Editing a minibinder against a WXG100 family protein

The target is a WXG100 family type VII secretion target from a Chloroflexota bacterium, possibly a single domain: MSPIYNKLGESPVWHINIDQIQRTGISEELDDDLAQLCTDLGDLWSAQLSFTEKLNAFLDHPNDWSKISENLADIRAEVDHIRWHSTSIESPLDTMGQYAYSQLED

The starting binder has 74 residues: NLPRRLAEVMLRFYFESTDITFKRSKEISERKYESAEEAFEALERFLEKALELYEELLEEIDEVIEEDEEEEAQ

The two are predicted to dock like this:
């Protein structure tokens, strides 16, 4: 997880989870699916932080009507971002899960 | 008062969002999994719960706004 973690500083929580998953046997042929998953998880992390920051920004200026309207629109946009990336993650996550399950069989 | 009612909703969801973003993410990342399948299932459940929370916030925001509009119409 390269540029996404730079935005957050140093806590690559999602990268650590993906790294652990990679060590359990995901083959090289799933590299594109893993890259998409990492990208979507990084974007989800950024959206979660932005969502939390927008909630905090609302609480800092609760009586400024122009900021309230703008913050509500931004909060809705961040939920839309989270929904979009959660949906985008379903395909690569399902593909890698099916592959991992097949590796438990002999 | 709409700003105050919205602030109460935002405060509650701020704490819940912080818990998901930092505490629950850390728990999932530090957990030892016996298989990649187990790890993927845990990730899926985490994402489903997080999305449920964010959707609930949007519903509560709409409810607070609707209640305020009804009160102003009286």
């Amino acid at each position: 997880m390269s540029p996404i973690y730079n935005k957050l500083g140093e806590s690559p929580v999602w990268h650590i989870n993906i790294d652990q998953i990679q060590r359990t046997g995901i083959s090289e042929e799933l590299d594109d699916d893993l890259a998409q998953l990492c990208t979507d998880l990084g974007d989800l992390w950024s959206a979660q932080l932005s969502f939390t920051e927008k909630l905090n920004a609302f609480l800092d200026h609760p009586n400024d009507w122009s900021k309230i309207s703008e913050n509500l629109a931004d909060i809705r946009a961040e939920v839309d971002h989270i929904r979009w990336h959660s949906t985008s993650i379903e395909s690569p996550l399902d593909t890698m899960g099916q592959y991992a399950y097949s590796q438990l069989e002999d | 008062n709409l700003p105050r009612r919205l602030a109460e909703v935002m405060l509650r969801f701020y704490f819940e969002s912080t818990d998901i973003t930092f505490k629950r993410s850390k728990e999932i990342s530090e957990r030892k999994y016996e298989s990649a399948e187990e790890a993927f299932e845990a990730l899926e459940r985490f994402l489903e719960k997080a999305l449920e929370l964010y959707e609930e916030l949007l519903e509560e925001i709409d409810e607070v706004i609707e209640e305020d509009e009804e009160e102003e119409a009286q």

The site is mostly helical. The binder's first helix lies along target Trp65, Phe58, Leu55 and Trp45, while its second runs past target Tyr101, Leu93, Arg83 and Arg76. Every structure and outcome here reflects how a prediction model sees the interface, and none is a laboratory measurement. Each round edits the template, meaning the best binder so far, initially the starting design.

Round 1 puts leucine in place of Tyr33, arginine in place of Phe46 and asparagine in place of Ile61. Relative to the template, this is likely very detrimental to binding. The original residues rest on target Gln20, Trp14 and Leu72, respectively, and the variant has no reliable pose. Making two greasy contacts polar may be costly, though no edit is tested alone.

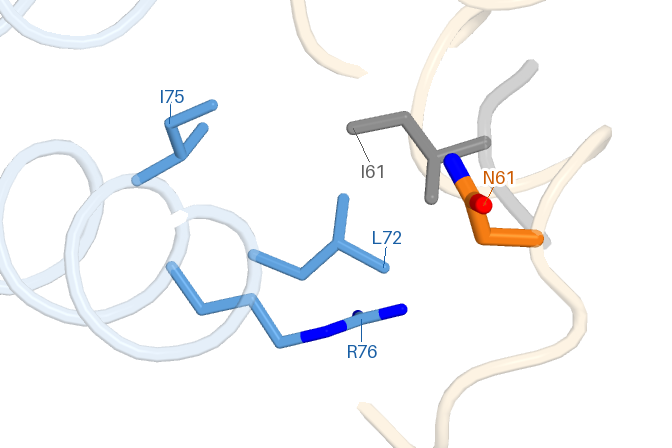
Asparagine in place of Ile61, overlaid on the template's pose near target Leu72, with the old side chain gray, the new orange and target residues blue. The close-ups each come from a single predicted structure, whose polar contacts are dashed; the text goes by what most predictions agree on, which may be fewer bonds.

Round 2 tries alanine in place of Glu44 and lysine in place of Glu55, which probably impairs binding. In the binder's second helix, Glu44 lies against target Leu93 and Glu55 forms a salt bridge with target Arg83. The variant's placement is uncertain, but lysine would plausibly repel that arginine.

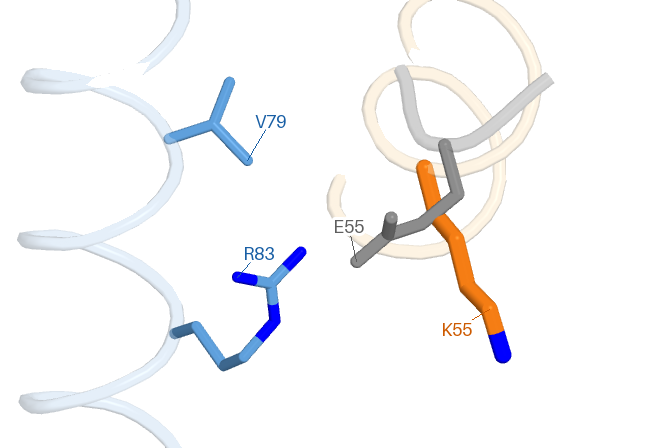
Lysine in place of Glu55, near target Val79 and Arg83.

Round 3, with phenylalanine in place of Thr21 and tyrosine in place of Leu47, is a predicted regression from the template. Thr21 meets target Trp45, and Leu47 meets target Ile89. Either new ring might crowd its neighbors, but the model offers no dependable arrangement to check.

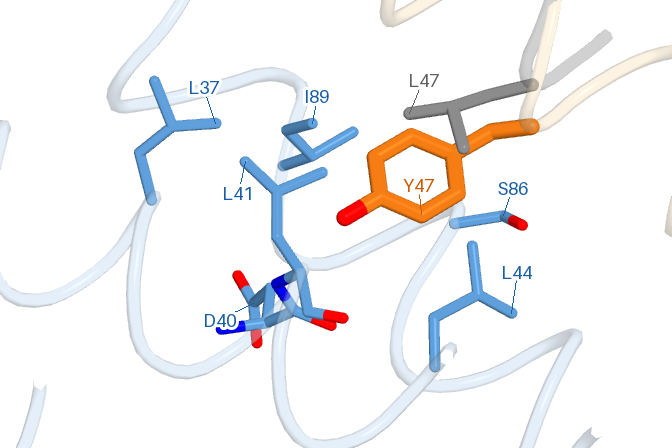
Tyrosine in place of Leu47, near target Leu41, Leu44 and Ile89.

In round 4, with phenylalanine in place of Leu58, the interface is expected to become much weaker. The leucine nestles against target Arg76 and Val79, and the variant cannot be placed with confidence. Both side chains are hydrophobic, so the likely problem is the ring's size and shape.

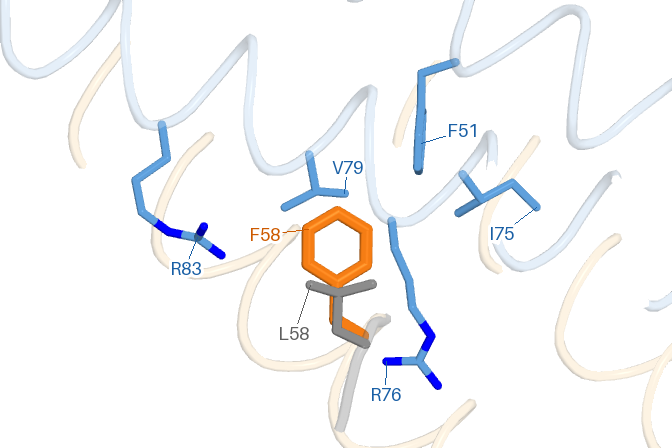
Phenylalanine in place of Leu58, overlaid on the template's pose near target Arg76 and Val79.

Round 5 has arginine in place of Pro3 and leucine in place of Phe46, and is predicted to associate less readily than the template. Pro3, near the binder's tip, touches target Trp65 and Ile68, while Phe46 leans on target Trp14. No clear pose emerges. Losing either ring could loosen the fit against a tryptophan.

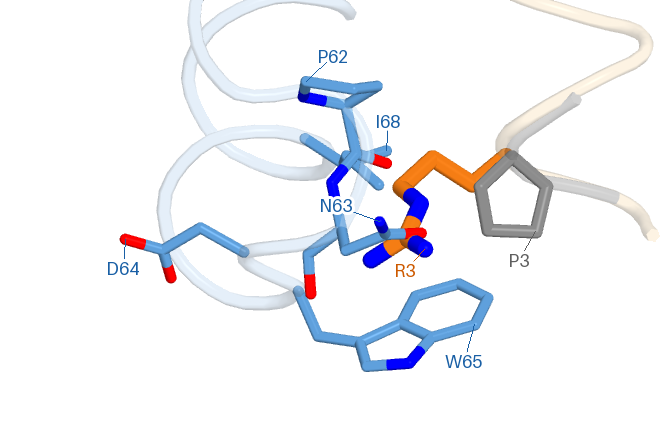
Arginine in place of Pro3, overlaid on the template's pose near target Trp65 and Ile68.

Round 6 puts glutamine in place of Leu51, which is likely detrimental to binding. The leucine sits against target Arg83, whose long hydrocarbon stem can serve as a greasy surface. A polar amide may suit that surface less well, though the variant's position is unresolved.

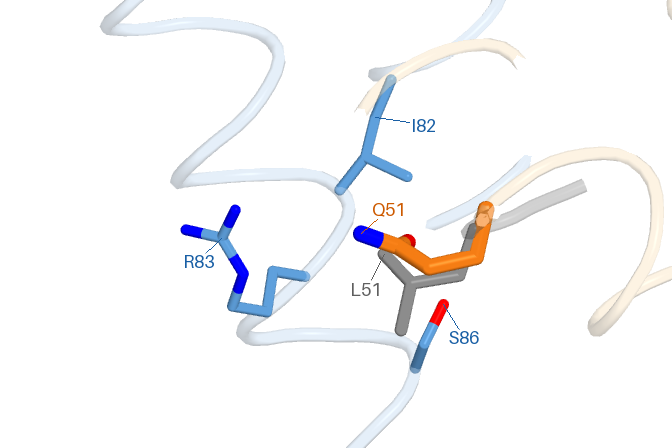
Glutamine in place of Leu51, near target Ile82, Arg83 and Ser86.

Round 7 combines alanine in place of Ser17 with arginine in place of both Phe22 and Phe46. This probably impairs binding severely. Ser17 touches target Phe51 and hydrogen-bonds to target Thr52, Phe22 covers target Trp45 and Leu49, and Phe46 meets target Trp14. The model finds no convincing pose, perhaps because the hydroxyl is gone and charges now face hydrophobic patches.

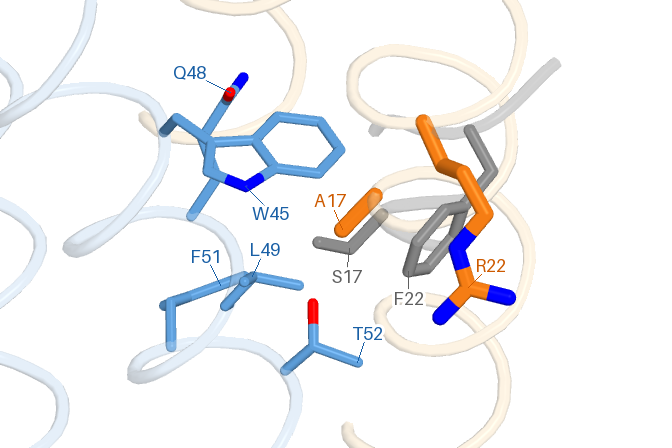
Alanine in place of Ser17 and arginine in place of Phe22, overlaid on the template's pose near target Trp45, Leu49 and Thr52.

Round 8, with phenylalanine in place of Ala7 and threonine in place of Tyr33, is a large predicted step back. Ala7 only grazes target Phe58 and Leu59, while Tyr33, in the binder's loop, rests on target Gln20. Without a trustworthy pose, crowding at the first position and lost packing at the second both remain possible.

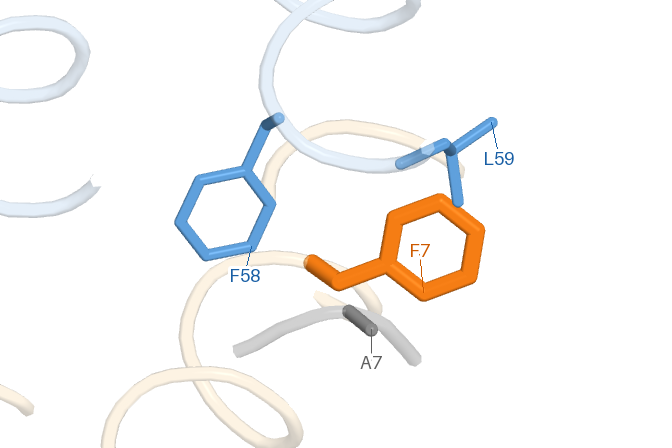
Phenylalanine in place of Ala7, near target Phe58 and Leu59.

In round 9, with arginine in place of Glu44, the interface is expected to become stronger. The glutamate lies against target Leu93, whereas the arginine forms a salt bridge with target Asp94. Turning a like charge into an opposite one plausibly explains the gain. This variant becomes the template.

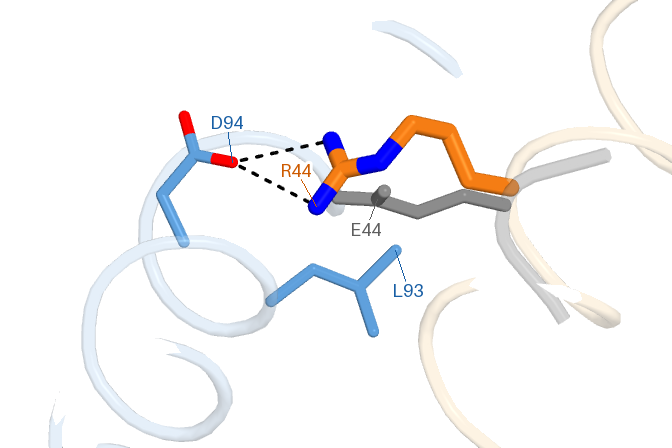
Arginine in place of Glu44, near target Leu93 and Asp94.

Round 10 has glycine in place of Glu27, tyrosine in place of Glu37 and arginine in place of Glu48, and is predicted to associate far more readily. Position 27 makes no lasting target contact either way. Glu37 touches only target Tyr101, but the tyrosine spreads across target Gly97, Ala100, Tyr101 and Leu104. Position 48, previously unengaged, now forms a salt bridge with target Glu90. Broader packing and better charge matching may both contribute, and all three edits enter the template.

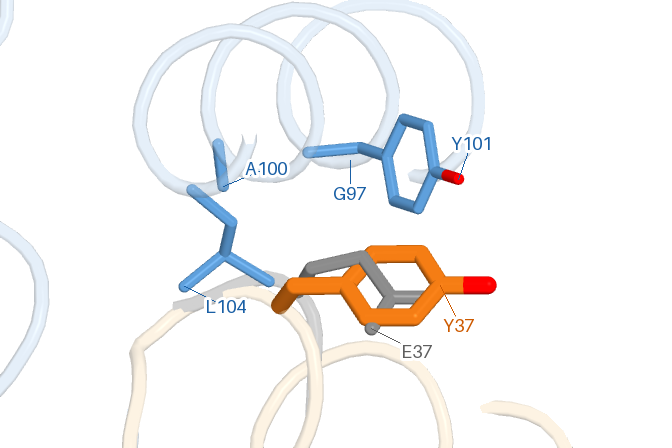
Tyrosine in place of Glu37, near target Gly97, Ala100, Tyr101 and Leu104.

Round 11 puts arginine in place of Lys26, methionine in place of Leu47 and alanine in place of Leu58. Together they are likely very harmful to binding. Position 26 stays marginal. Methionine keeps the leucine's contact with target Leu44 but loses Ile89, and alanine no longer reaches target Arg76 or Val79. Alongside round 4, this suggests that position 58 wants a medium-sized side chain.

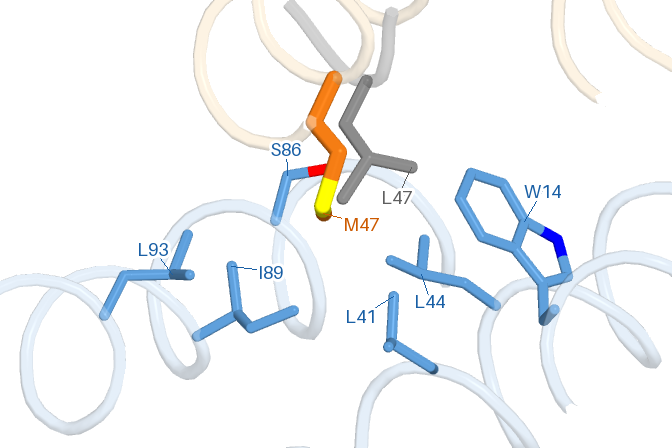
Methionine in place of Leu47, near target Leu44 and Ile89.

Round 12 tries glutamate in place of both Arg4 and Lys32, with glycine in place of Ser29. This probably makes little difference to binding. The glutamates, at previously unengaged positions, merely brush target Asn63 and Gln20. Glycine gives up the serine's hydrogen bond to the backbone of target Pro12 and most of its packing on target Val13 and Ile16. New contacts, such as binder Lys26 with target Val13, may compensate. The template stays.

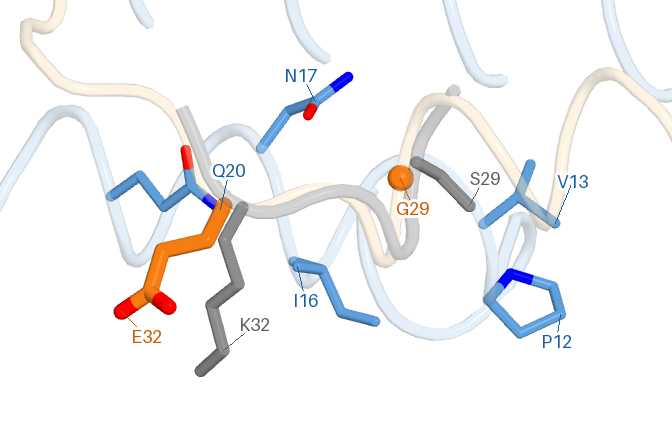
Glycine in place of Ser29 and glutamate in place of Lys32, near target Pro12, Val13, Ile16 and Gln20.

Round 13, with methionine in place of Leu2, lysine in place of Pro3 and tyrosine in place of Leu6, is a steep predicted regression. In the template, Leu2 skims target Trp65, Pro3 rests on it, and Leu6 meets target Phe58. The variant has no settled pose. This aromatic patch may prefer compact nonpolar partners to added charge or bulk.

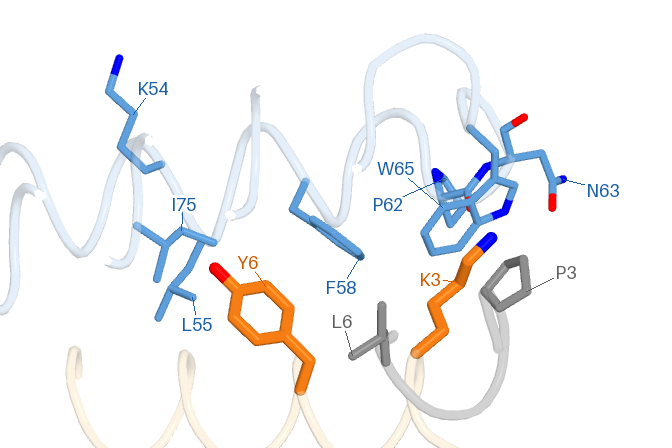
Tyrosine in place of Leu6 and lysine in place of Pro3, overlaid on the template's pose near target Phe58 and Trp65.

In round 14, with asparagine in place of Arg44, the interface is expected to become much weaker. In this template the arginine bridges to target Glu90 and Asp94 and lies on target Leu93. Asparagine keeps only the leucine contact. With round 9, this lone edit suggests that positive charge and reach are what count here.

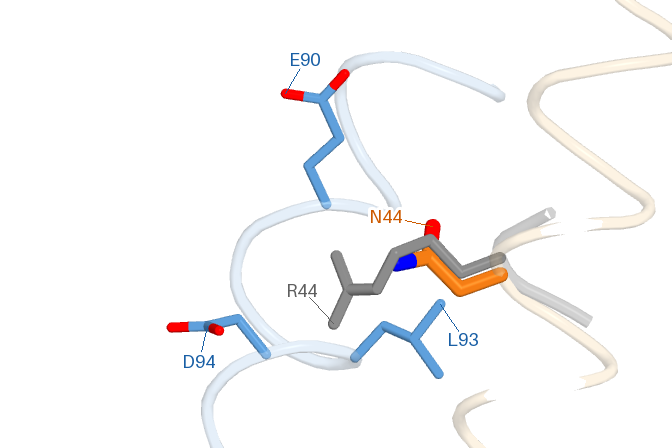
Asparagine in place of Arg44, near target Glu90, Leu93 and Asp94.

Round 15 has leucine in place of Met10, and is predicted to associate far less readily. Both residues touch target Phe58 and Ile75, but leucine trades target Leu59 for Leu55, and binder Ser17 loses its hydrogen bond to target Thr52. The branched side chain may seat the first helix differently from flexible methionine, so even a conservative edit can be costly.

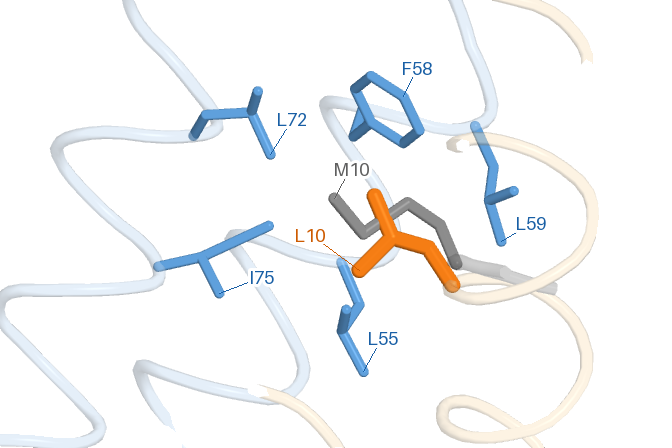
Leucine in place of Met10, near target Leu55, Phe58, Leu59 and Ile75.

Round 16 puts tyrosine in place of Ser29 and glutamate in place of Leu51, which is likely very detrimental to binding. The model can no longer place the binder reliably. Tyrosine may be too large for the serine's spot beside target Val13 and Ile16. Glutamate might seem a match for target Arg83, but like glutamine in round 6, it sacrifices the leucine's hydrophobic surface.

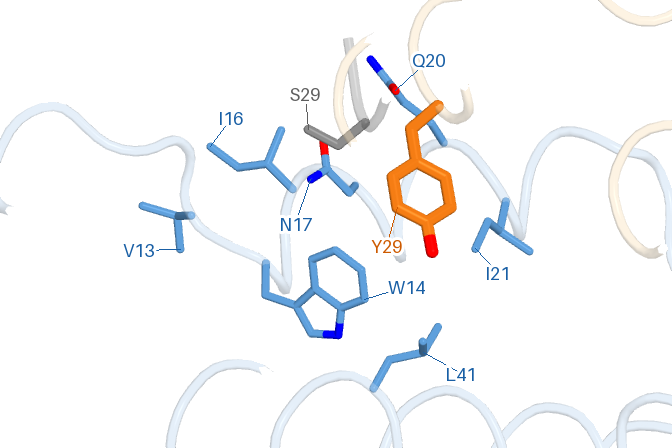
Tyrosine in place of Ser29, near target Val13, Trp14 and Ile16.

Round 17 tries alanine in place of Leu6 and glycine in place of Ser29, which probably impairs binding greatly. Alanine hardly reaches target Phe58, the leucine's partner, and glycine again loses the backbone hydrogen bond. Binder Met10 also slips off target Leu59, and binder Tyr14 off target Thr52 and Asn56, despite some added contacts along the second helix. Since glycine was tolerated in round 12, albeit with other companions, the alanine is the likelier cause.

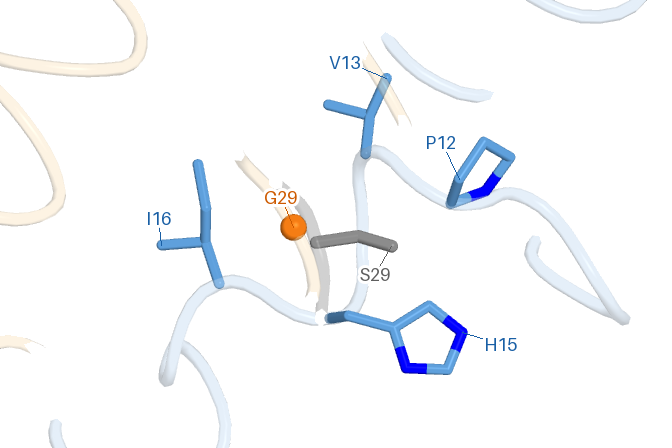
Glycine in place of Ser29, near target Pro12, Val13 and Ile16.

Round 18, with methionine in place of Ala39 and phenylalanine in place of Leu57, is a predicted improvement on the template. Where alanine touches target Gln20, methionine reaches target Asn17 and Ile21. Phenylalanine keeps the leucine's contact with target Phe51 and adds Leu55 and Ile75. Binder Leu47 and Ile61 lose touch with target Leu44 and Leu72, respectively, but fuller packing at one or both edited positions seems to outweigh that. Both edits are kept.

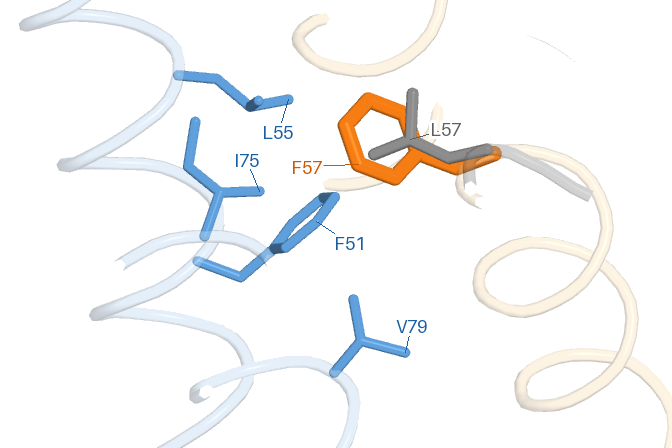
Phenylalanine in place of Leu57, near target Phe51, Leu55 and Ile75.

The best design carries Gly27, Tyr37, Met39, Arg44, Arg48 and Phe57. It has a confidently modelled interface and is predicted to bind far better than the start: NLPRRLAEVMLRFYFESTDITFKRSKGISERKYESAYEMFEALRRFLRKALELYEEFLEEIDEVIEEDEEEEAQ

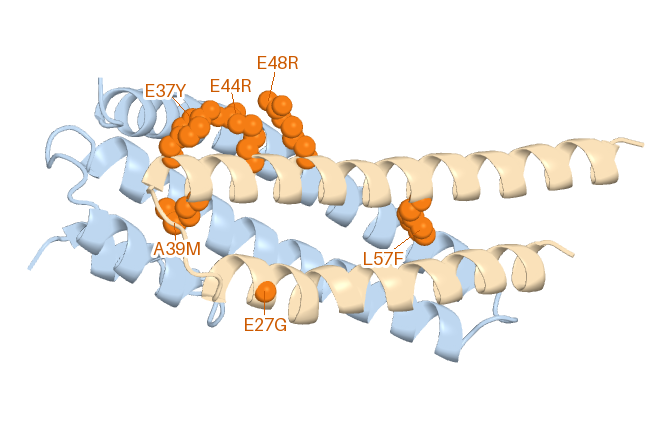
The whole final complex, with the target pale blue, the binder pale orange and the side chains that differ from the start as orange spheres.

For this target, the predictions favor closely fitted hydrophobic packing with matched charges alongside. On the binder's first helix, they favor methionine at 10 against target Phe58 and Leu59 and, less certainly, Pro3, Leu6, Ser17 and Phe22 as they stand. On the second, they favor leucine at 51 and 58, against target Arg83 and Val79, and arginine at 44, facing target Glu90 and Asp94. Grouped edits also support arginine at 48, aromatic rings at 37 and 57, methionine at 39, and keeping Phe46, Leu47 and Glu55. Binder Tyr14, Phe40, Tyr54 and Asp62 also carry the modelled interface but are untested.

The predictions disfavor polar residues at 51, a short neutral or acidic residue at 44, leucine at 10 and a ring at 58. Variants that shrink Leu6 or Leu58, or put arginine against target Trp14, also fare badly. Extra bulk appears to help only where the target leaves room for it.